Researcher: The target is a DUF6968 domain-containing protein.

Target sequence: MKRDEYVSIRKLSGVRGSGEAVDITVAVGIPYRDEKMDSWACPVKAEGLFKKLADQHGIDSWQAFRLCQKLVVSLLHDFLDKGGKLYIFGEDKEMTYEEIEEFF

Starting nanobody, numbered sequentially along the chain: QVQLVESGGGLVQPGGSLRLSCVASGFNFIIYAMNWFRQAPGKEREFVAGVESFSDFTYYADSVKGRFTVSRDDAKNTVYLQMNSLKPEDTGVYYCKRDLGDPDGELWGQGTQVTVSS

This is the structural model for those sequences.
């Protein structure tokens, strides 16, 4: 399986509640059948925030892909909940919770 | 404070049932897969059961399939393990663990003792 091949990639700039700047790349990969787990799995990453994220598992490829997107939104919301701020990479406008849900 | 607290363990006869609870606090519970492990004296911790975030997809070790049921209640930040048809081999300390795939984010509870004995 090509776990490092991604189909949906987006960059963000973040500032943690501490004031520390962080460059964030979120990406969702190609769903694949995981025979050992008897499920569909989908790779996901949030570089800058986490060293590694576990593949998300669903009953089919559609669900596995959607669960990766849902995880990304939840991780970005959590960043805001902890006092962080997020921006589309290279832009000045701070993203709201609603904009994160809409665009990711 | 960031923690996982297990409860519900005890002494039970073979064939009996117990329900374990693990209450999470201090972190965003809904994004984590939640797993149960157990450890018998002199043995390594072994995976028992787990439940994914969001989908509620569940996994079981072969030794417990059909007897144990894992579930989660995100509104209560709680994961449960219903243990039926208990055997002496199920004796051990049961631990709750959160998992996101990031080794730096690993968190274990303190454990709850389950003893299955005549």
């Amino acid at each position: 399986m090509k776990r490092d091949e991604y189909v949906s990639i987006r960059k963000l700039s973040g500032v943690r509640g501490s004031g520390e700047a962080v460059d964030i790349t979120v990406a969702v990969g190609i769903p694949y059948r995981d025979e050992k787990m008897d499920s569909w799995a989908c790779p996901v990453k949030a570089e800058g925030l986490f060293k590694k994220l576990a593949d998300q598992h669903g009953i089919d490829s559609w669900q596995a892909f959607r669960l990766c997107q849902k995880l990304v939104v939840s991780l970005l919301h959590d960043f805001l909940d902890k006092g962080g701020k997020l921006y589309i990479f290279g832009e000045d406008k701070e993203m709201t919770y609603e904009e994160i849900e809409e665009f990711f | 404070q960031v923690q996982l607290v297990e409860s519900g363990g005890g002494l039970v006869q073979p064939g009996g049932s117990l329900r374990l609870s693990c209450v999470a606090s201090g972190f965003n519970f809904i994004i984590y897969a939640m797993n149960w492990f157990r450890q018998a004296p002199g043995k390594e911790r072994e995976f028992v059961a787990g439940v994914e975030s969001f989908s509620d997809f569940t996994y079981y070790a072969d030794s417990v399939k059909g007897r144990f049921t894992v579930s989660r209640d995100d509104a209560k930040n709680t994961v449960y393990l219903q243990m039926n048809s208990l055997k002496p081999e199920d004796t051990g300390v049961y631990y709750c663990k959160r998992d996101l795939g990031d080794p730096d984010g690993e968190l274990w509870g303190q454990g709850t003792q389950v003893t299955v004995s005549s």

Modeller: Every structure and binding outcome here is a computed prediction, not an experimental measurement.

Researcher: The first step is L100I, in the binder's CDR3. Leu100 rests against the target's Phe50, Leu53 and Leu71 and forms a backbone hydrogen bond with its Ala54. What does the substitution do to binding?

Modeller: It enhances predicted binding, so L100I is carried forward. Ile100 keeps Phe50, Leu53 and the backbone bond but leaves Leu71. The binder's Ile31 gains the target's Leu75, its Glu52 gains His57, and its Asp102 adds a hydrogen bond to the Lys51 backbone. Binder Ser55 loses target Leu67, and binder Asp104 stops packing on Lys51, though their salt bridge remains. Isoleucine's beta branch may suit the extended backbone and help its neighbours settle.

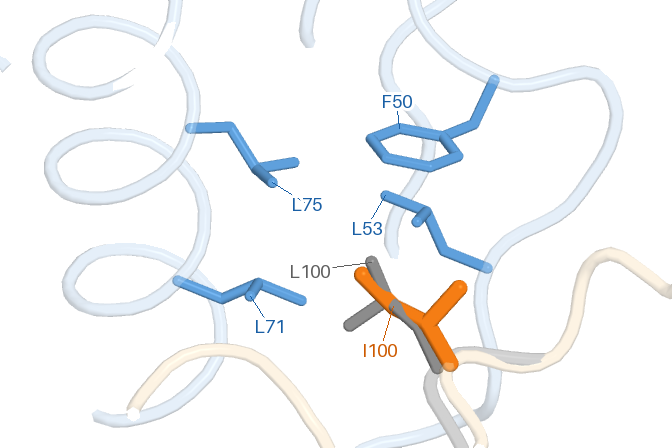
L100I beside target Phe50, Leu53, Leu71 and Leu75, with the old side chain gray, the new one orange and target residues blue. In every panel, a dashed line is a polar contact in that particular model; the text follows the consensus of the predictions, so the two can differ.

Researcher: In CDR2, Ser53 only grazes the target's Gln56. What is the expected outcome of S53A relative to the running best?

Modeller: Likely comparable, so serine stays. Ala53 makes the same glancing contact, which suggests that the hydroxyl contributes little.

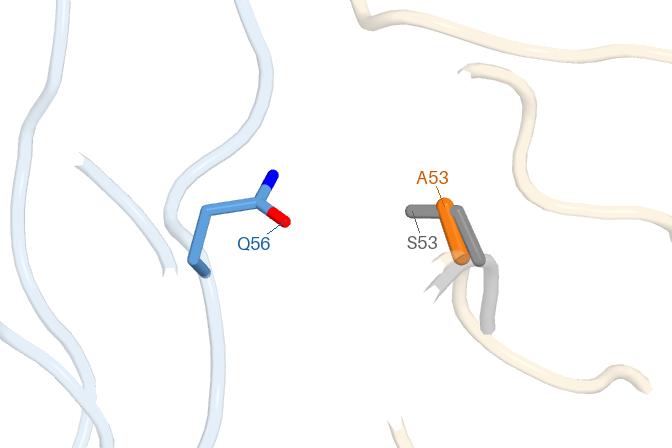
S53A with the target's Gln56.

Researcher: Ile31, in CDR1, lies against Leu71, Ser74 and Leu75 on a target helix. Is the I31Y variant a weaker or stronger partner?

Modeller: Much weaker, it appears. The variant has no reliable predicted placement, so its contacts are unknown. A long aromatic side chain with a polar tip probably fits poorly where compact isoleucine meets the leucines.

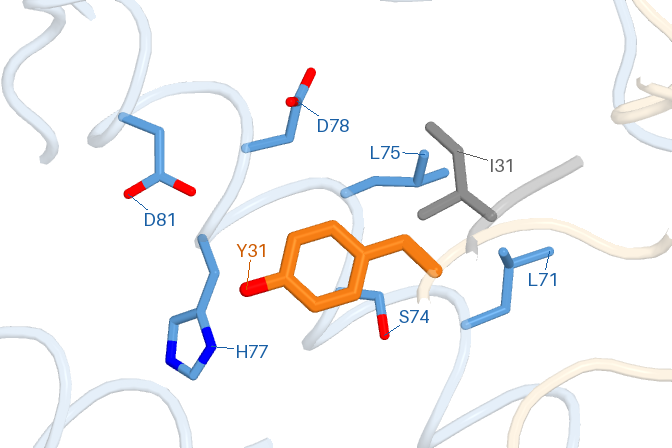
I31Y with target Leu71, Ser74, Leu75, His77, Asp78 and Asp81.

Researcher: Phe54, in CDR2, sits on the target's Lys70 and Leu71. If I introduce F54M, what happens to binding?

Modeller: Predicted binding stays put, and phenylalanine is retained. Met54 holds both contacts and reaches the target's Leu67, as does the binder's Ser55. A flexible hydrophobic chain seems to cover this helix about as well as a ring.

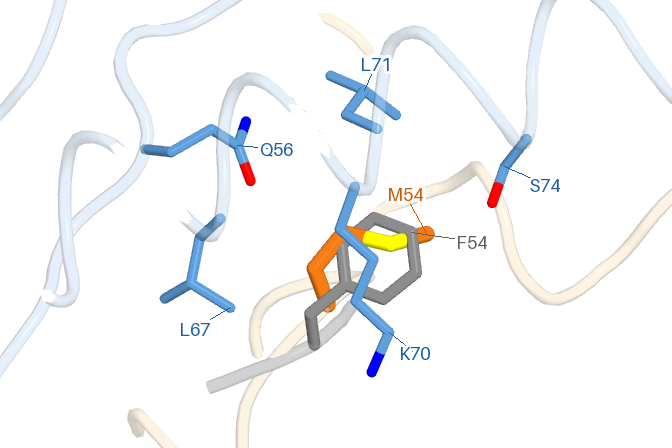
F54M with target Gln56, Leu67, Lys70, Leu71 and Ser74.

Researcher: Asp102, in CDR3, packs against the target's Phe50 and Lys51, hydrogen-bonds to the Lys51 backbone and pairs backbone to backbone with Lys52. Would skipping D102Y mean missing a better binder?

Modeller: No, predicted binding declines sharply, and no dependable arrangement of the complex emerges. Tyrosine replaces a short, negatively charged hydrogen-bond acceptor with a neutral ring, which plausibly undoes the grip on this lysine-bearing loop.

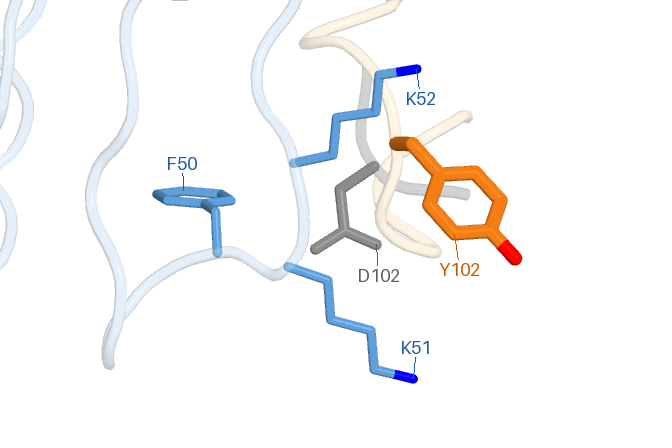
D102Y with target Phe50, Lys51 and Lys52.

Researcher: Ser55, in CDR2, only brushes the target's His57 and Leu67. Is S55L predicted to bind more strongly?

Modeller: No, it appears to bind more weakly. Leu55 does pack against the target's Gln63 and Leu67, but the binder's Asn28 loses target Asp78, and its Glu52 loses both packing and a hydrogen bond with His57. The larger side chain may nudge the binder out of position, costing more than it adds.

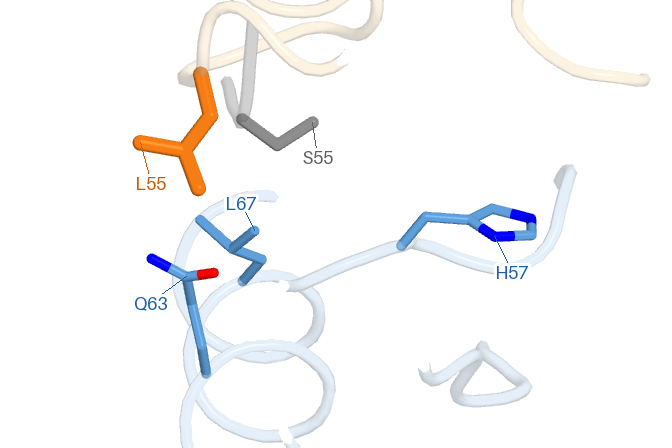
S55L with target His57, Gln63 and Leu67.

Researcher: Back to Asp102, with its packing and hydrogen bonds along the target's Phe50 to Lys52. What does D102A do?

Modeller: It severely impairs predicted binding. Ala102 only packs against Lys52, and both hydrogen bonds are gone. The binder's Asp104 also loses its salt bridge to Lys51, while its Asn28 and Ile31 lose the target's Asp78 and Leu75. Since a small replacement fares badly too, the missing carboxylate is a likelier cause than bulk.

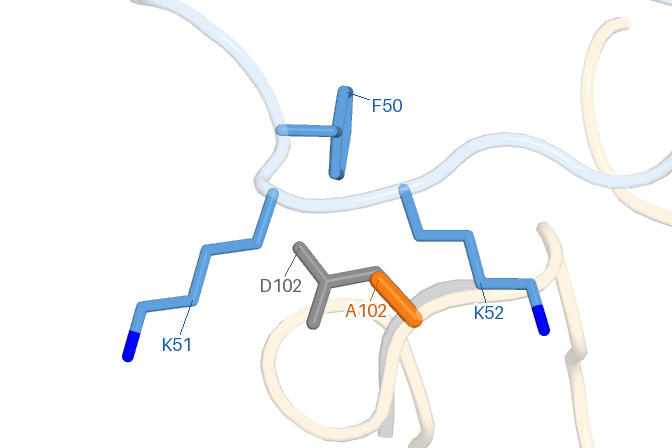
D102A with target Phe50, Lys51 and Lys52.

Researcher: F54L puts leucine where the binder's ring meets the target's Lys70 and Leu71. What is expected relative to the running best?

Modeller: Likely comparable, so nothing changes hands. Leu54 keeps both contacts, and the binder's Ser55 picks up target Leu67. Aromaticity seems unnecessary for covering a leucine and the hydrocarbon stem of a lysine.

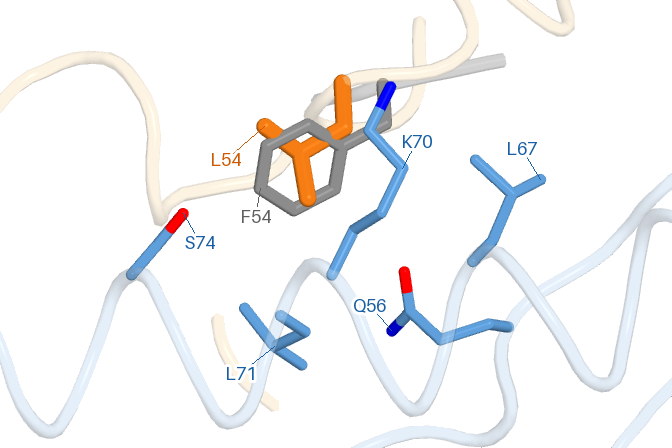
F54L with target Gln56, Leu67, Lys70, Leu71 and Ser74.

Researcher: F54V shortens that side chain further, at the same contact with Lys70 and Leu71. Weaker or stronger partner?

Modeller: Apparently neither, and Phe54 stays. Val54 touches the target's Leu67, Lys70 and Leu71, and binder Ser55 again meets Leu67. The patch seems to accept hydrophobic side chains of quite different sizes.

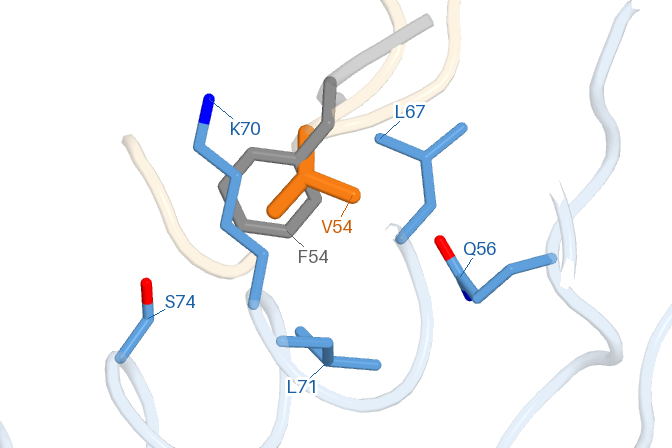
F54V with target Gln56, Leu67, Lys70, Leu71 and Ser74.

Researcher: The binder's Tyr59, in CDR2, leans on Met37 in a target loop. What happens with Y59H?

Modeller: Predicted binding holds steady, so tyrosine remains. His59 also leans on Met37, suggesting that a smaller, more polar ring offers the methionine enough surface.

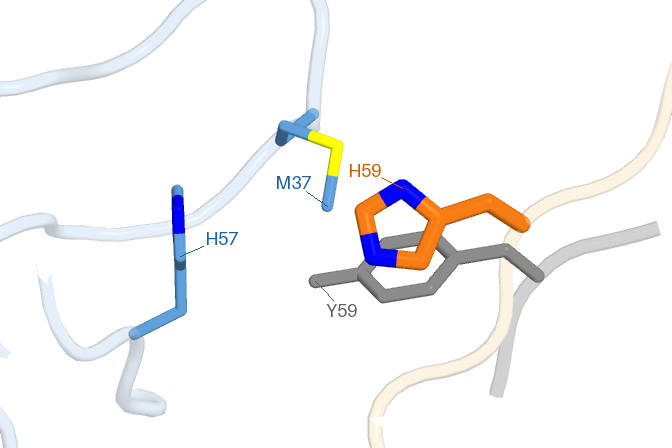
Y59H with target Met37 and His57.

Researcher: The binder's Phe57, also in CDR2, covers Ser39, His57 and Gly58 on the target's strands. Would leaving out F57N mean missing a better binder?

Modeller: No, it is predicted to bind about the same and is not adopted. Asn57 gives up the ring's packing and hydrogen-bonds to the backbone of the target's His57. The polar contact may make up for the lost surface.

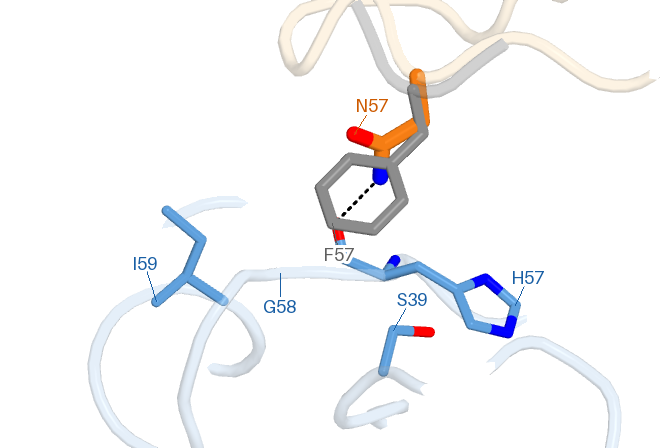
F57N with target Ser39, His57, Gly58 and Ile59.

Researcher: D102G removes the side chain that lies against the target's Phe50 and Lys51. Is this variant predicted to bind more strongly?

Modeller: No, it appears to bind far more weakly, with no trustworthy bound position. Glycine could in principle keep the backbone pairing with Lys52, but it lacks the carboxylate and probably makes CDR3 floppier.

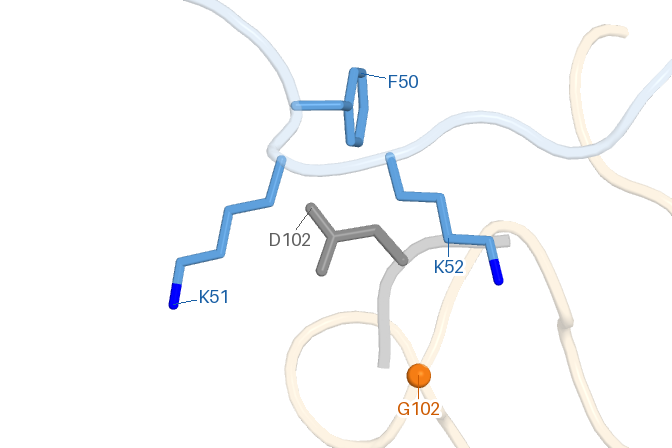
D102G, laid onto the earlier design's pose, with target Phe50, Lys51 and Lys52.

Researcher: Y59W enlarges the binder's ring that touches the target's Met37. What does it do to binding?

Modeller: It leaves predicted binding essentially unchanged, so Tyr59 is kept. Trp59 still contacts Met37, while the binder's Glu52 loses its hydrogen bond to target His57. Ring size seems to matter little here.

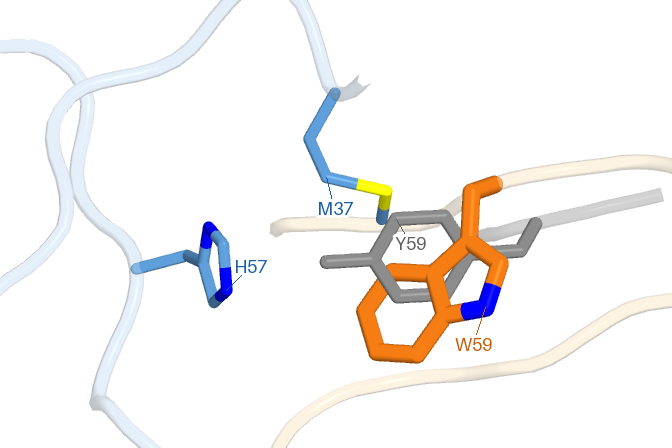
Y59W with target Met37 and His57.

Researcher: D102N swaps in an amide of nearly the same shape, where Asp102 packs on the target's Phe50 and Lys51 and bonds to the loop's backbone. What is the expected outcome?

Modeller: Likely much impaired relative to the running best, and the complex cannot be placed with confidence. Asparagine keeps the size and can still accept a hydrogen bond, so the result points toward the negative charge itself, which would suit a backbone NH near the target's Lys51 and Lys52.

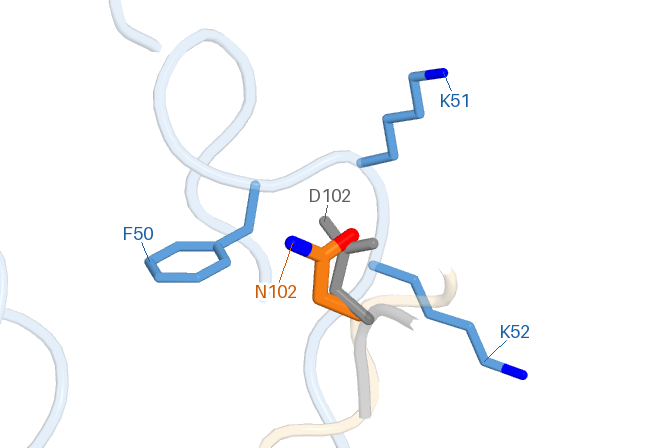
D102N with target Phe50, Lys51 and Lys52.

Researcher: D102P makes the binder rigid where Asp102 contacts the target's Phe50 and Lys51 and pairs with the Lys52 backbone. Is that a weaker or stronger partner?

Modeller: Far weaker, it appears, again without a credible bound geometry. Like the other replacements, proline lacks the charge. It also has no backbone NH and restricts the loop's shape, which could further hinder pairing.

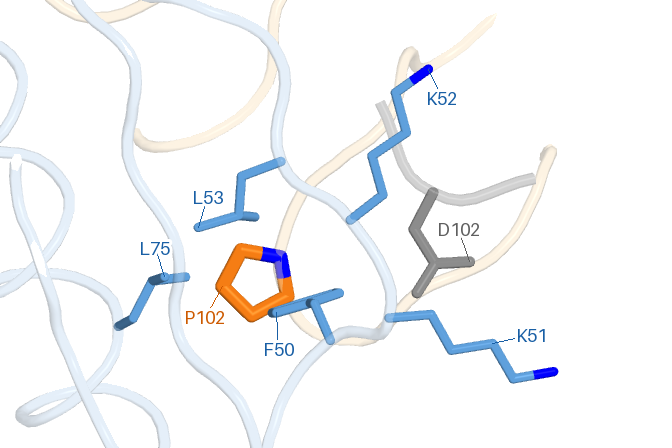
D102P, laid onto the earlier design's pose, with target Phe50, Lys51, Lys52, Leu53 and Leu75.

Researcher: Suppose I introduce F57R, where the binder's phenylalanine covers the target's Ser39, His57 and Gly58. What happens?

Modeller: Predicted binding increases, and F57R joins L100I in the running best. Arg57 packs only against the target's His57. The binder's Ser55 gains target Leu67, and its Glu52 loses the hydrogen bond to His57. These contacts do not explain the gain. Attraction to the target's nearby Asp38 is conceivable, but no salt bridge is modelled.

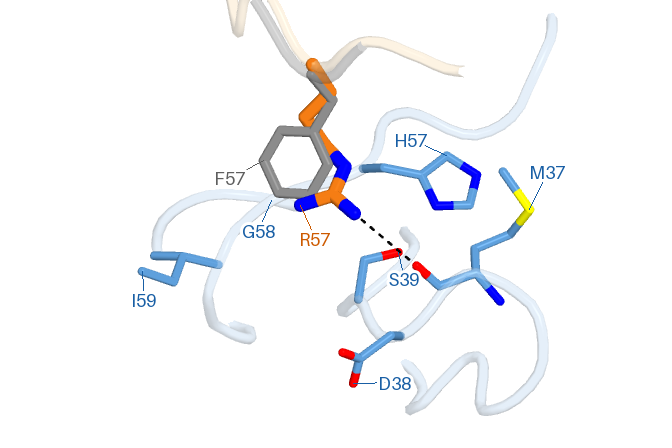
F57R with target Met37, Asp38, Ser39, His57, Gly58 and Ile59.

Researcher: The binder's Ser55 now rests on the target's Leu67. Would dropping S55V mean missing a better binder?

Modeller: No, predicted binding declines. Val55 keeps Leu67, but the binder's Arg57 comes away from the target's His57. As with leucine, a bulkier hydrophobic residue seems to disturb other contacts, so serine stays.

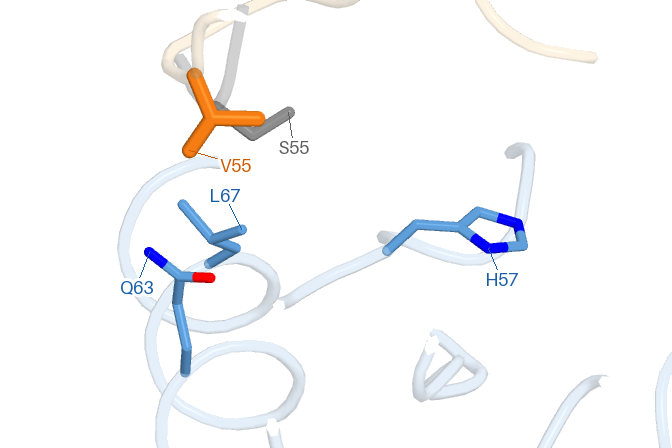
S55V with target His57, Gln63 and Leu67.

Researcher: Which design comes out best overall?

Modeller: L100I/F57R, which is predicted to bind far better than the starting nanobody, with a confidently modelled interface.

Its sequence: QVQLVESGGGLVQPGGSLRLSCVASGFNFIIYAMNWFRQAPGKEREFVAGVESFSDRTYYADSVKGRFTVSRDDAKNTVYLQMNSLKPEDTGVYYCKRDIGDPDGELWGQGTQVTVSS

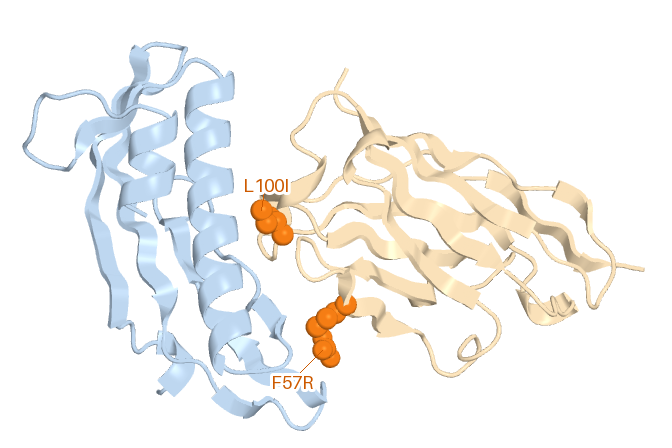
The whole final complex, with the target pale blue, the binder pale orange and the side chains that differ from the start as orange spheres.

Researcher: What does this target want from a binder?

Modeller: The predictions favor a CDR3 that pairs with the target's backbone from Lys51 to Ala54. The binder's Asp102 looks essential, since tyrosine, alanine, glycine, asparagine and proline all bring large predicted losses. Isoleucine is preferred to leucine at binder position 100, against the target's Phe50 and Leu53. The binder's Asp104 adds a salt bridge to Lys51, though no substitution tests its worth.

On the target's helix, they favor compact Ile31 from the binder against Ser74 and Leu75, with binder Asn28 touching Asp78. Binder position 54 covers the target's Lys70 and Leu71 about equally well with phenylalanine, methionine, leucine or valine, and position 55 does best with small serine beside Leu67. At binder position 57, arginine against the target's His57 is favored over phenylalanine or asparagine. Binder position 59 accepts any of the rings tried against Met37, and position 53 takes serine or alanine.

The changes to avoid in the binder, according to the predictions, are removing the carboxylate at 102, placing a large ring like tyrosine at 31 and adding hydrophobic bulk at 55.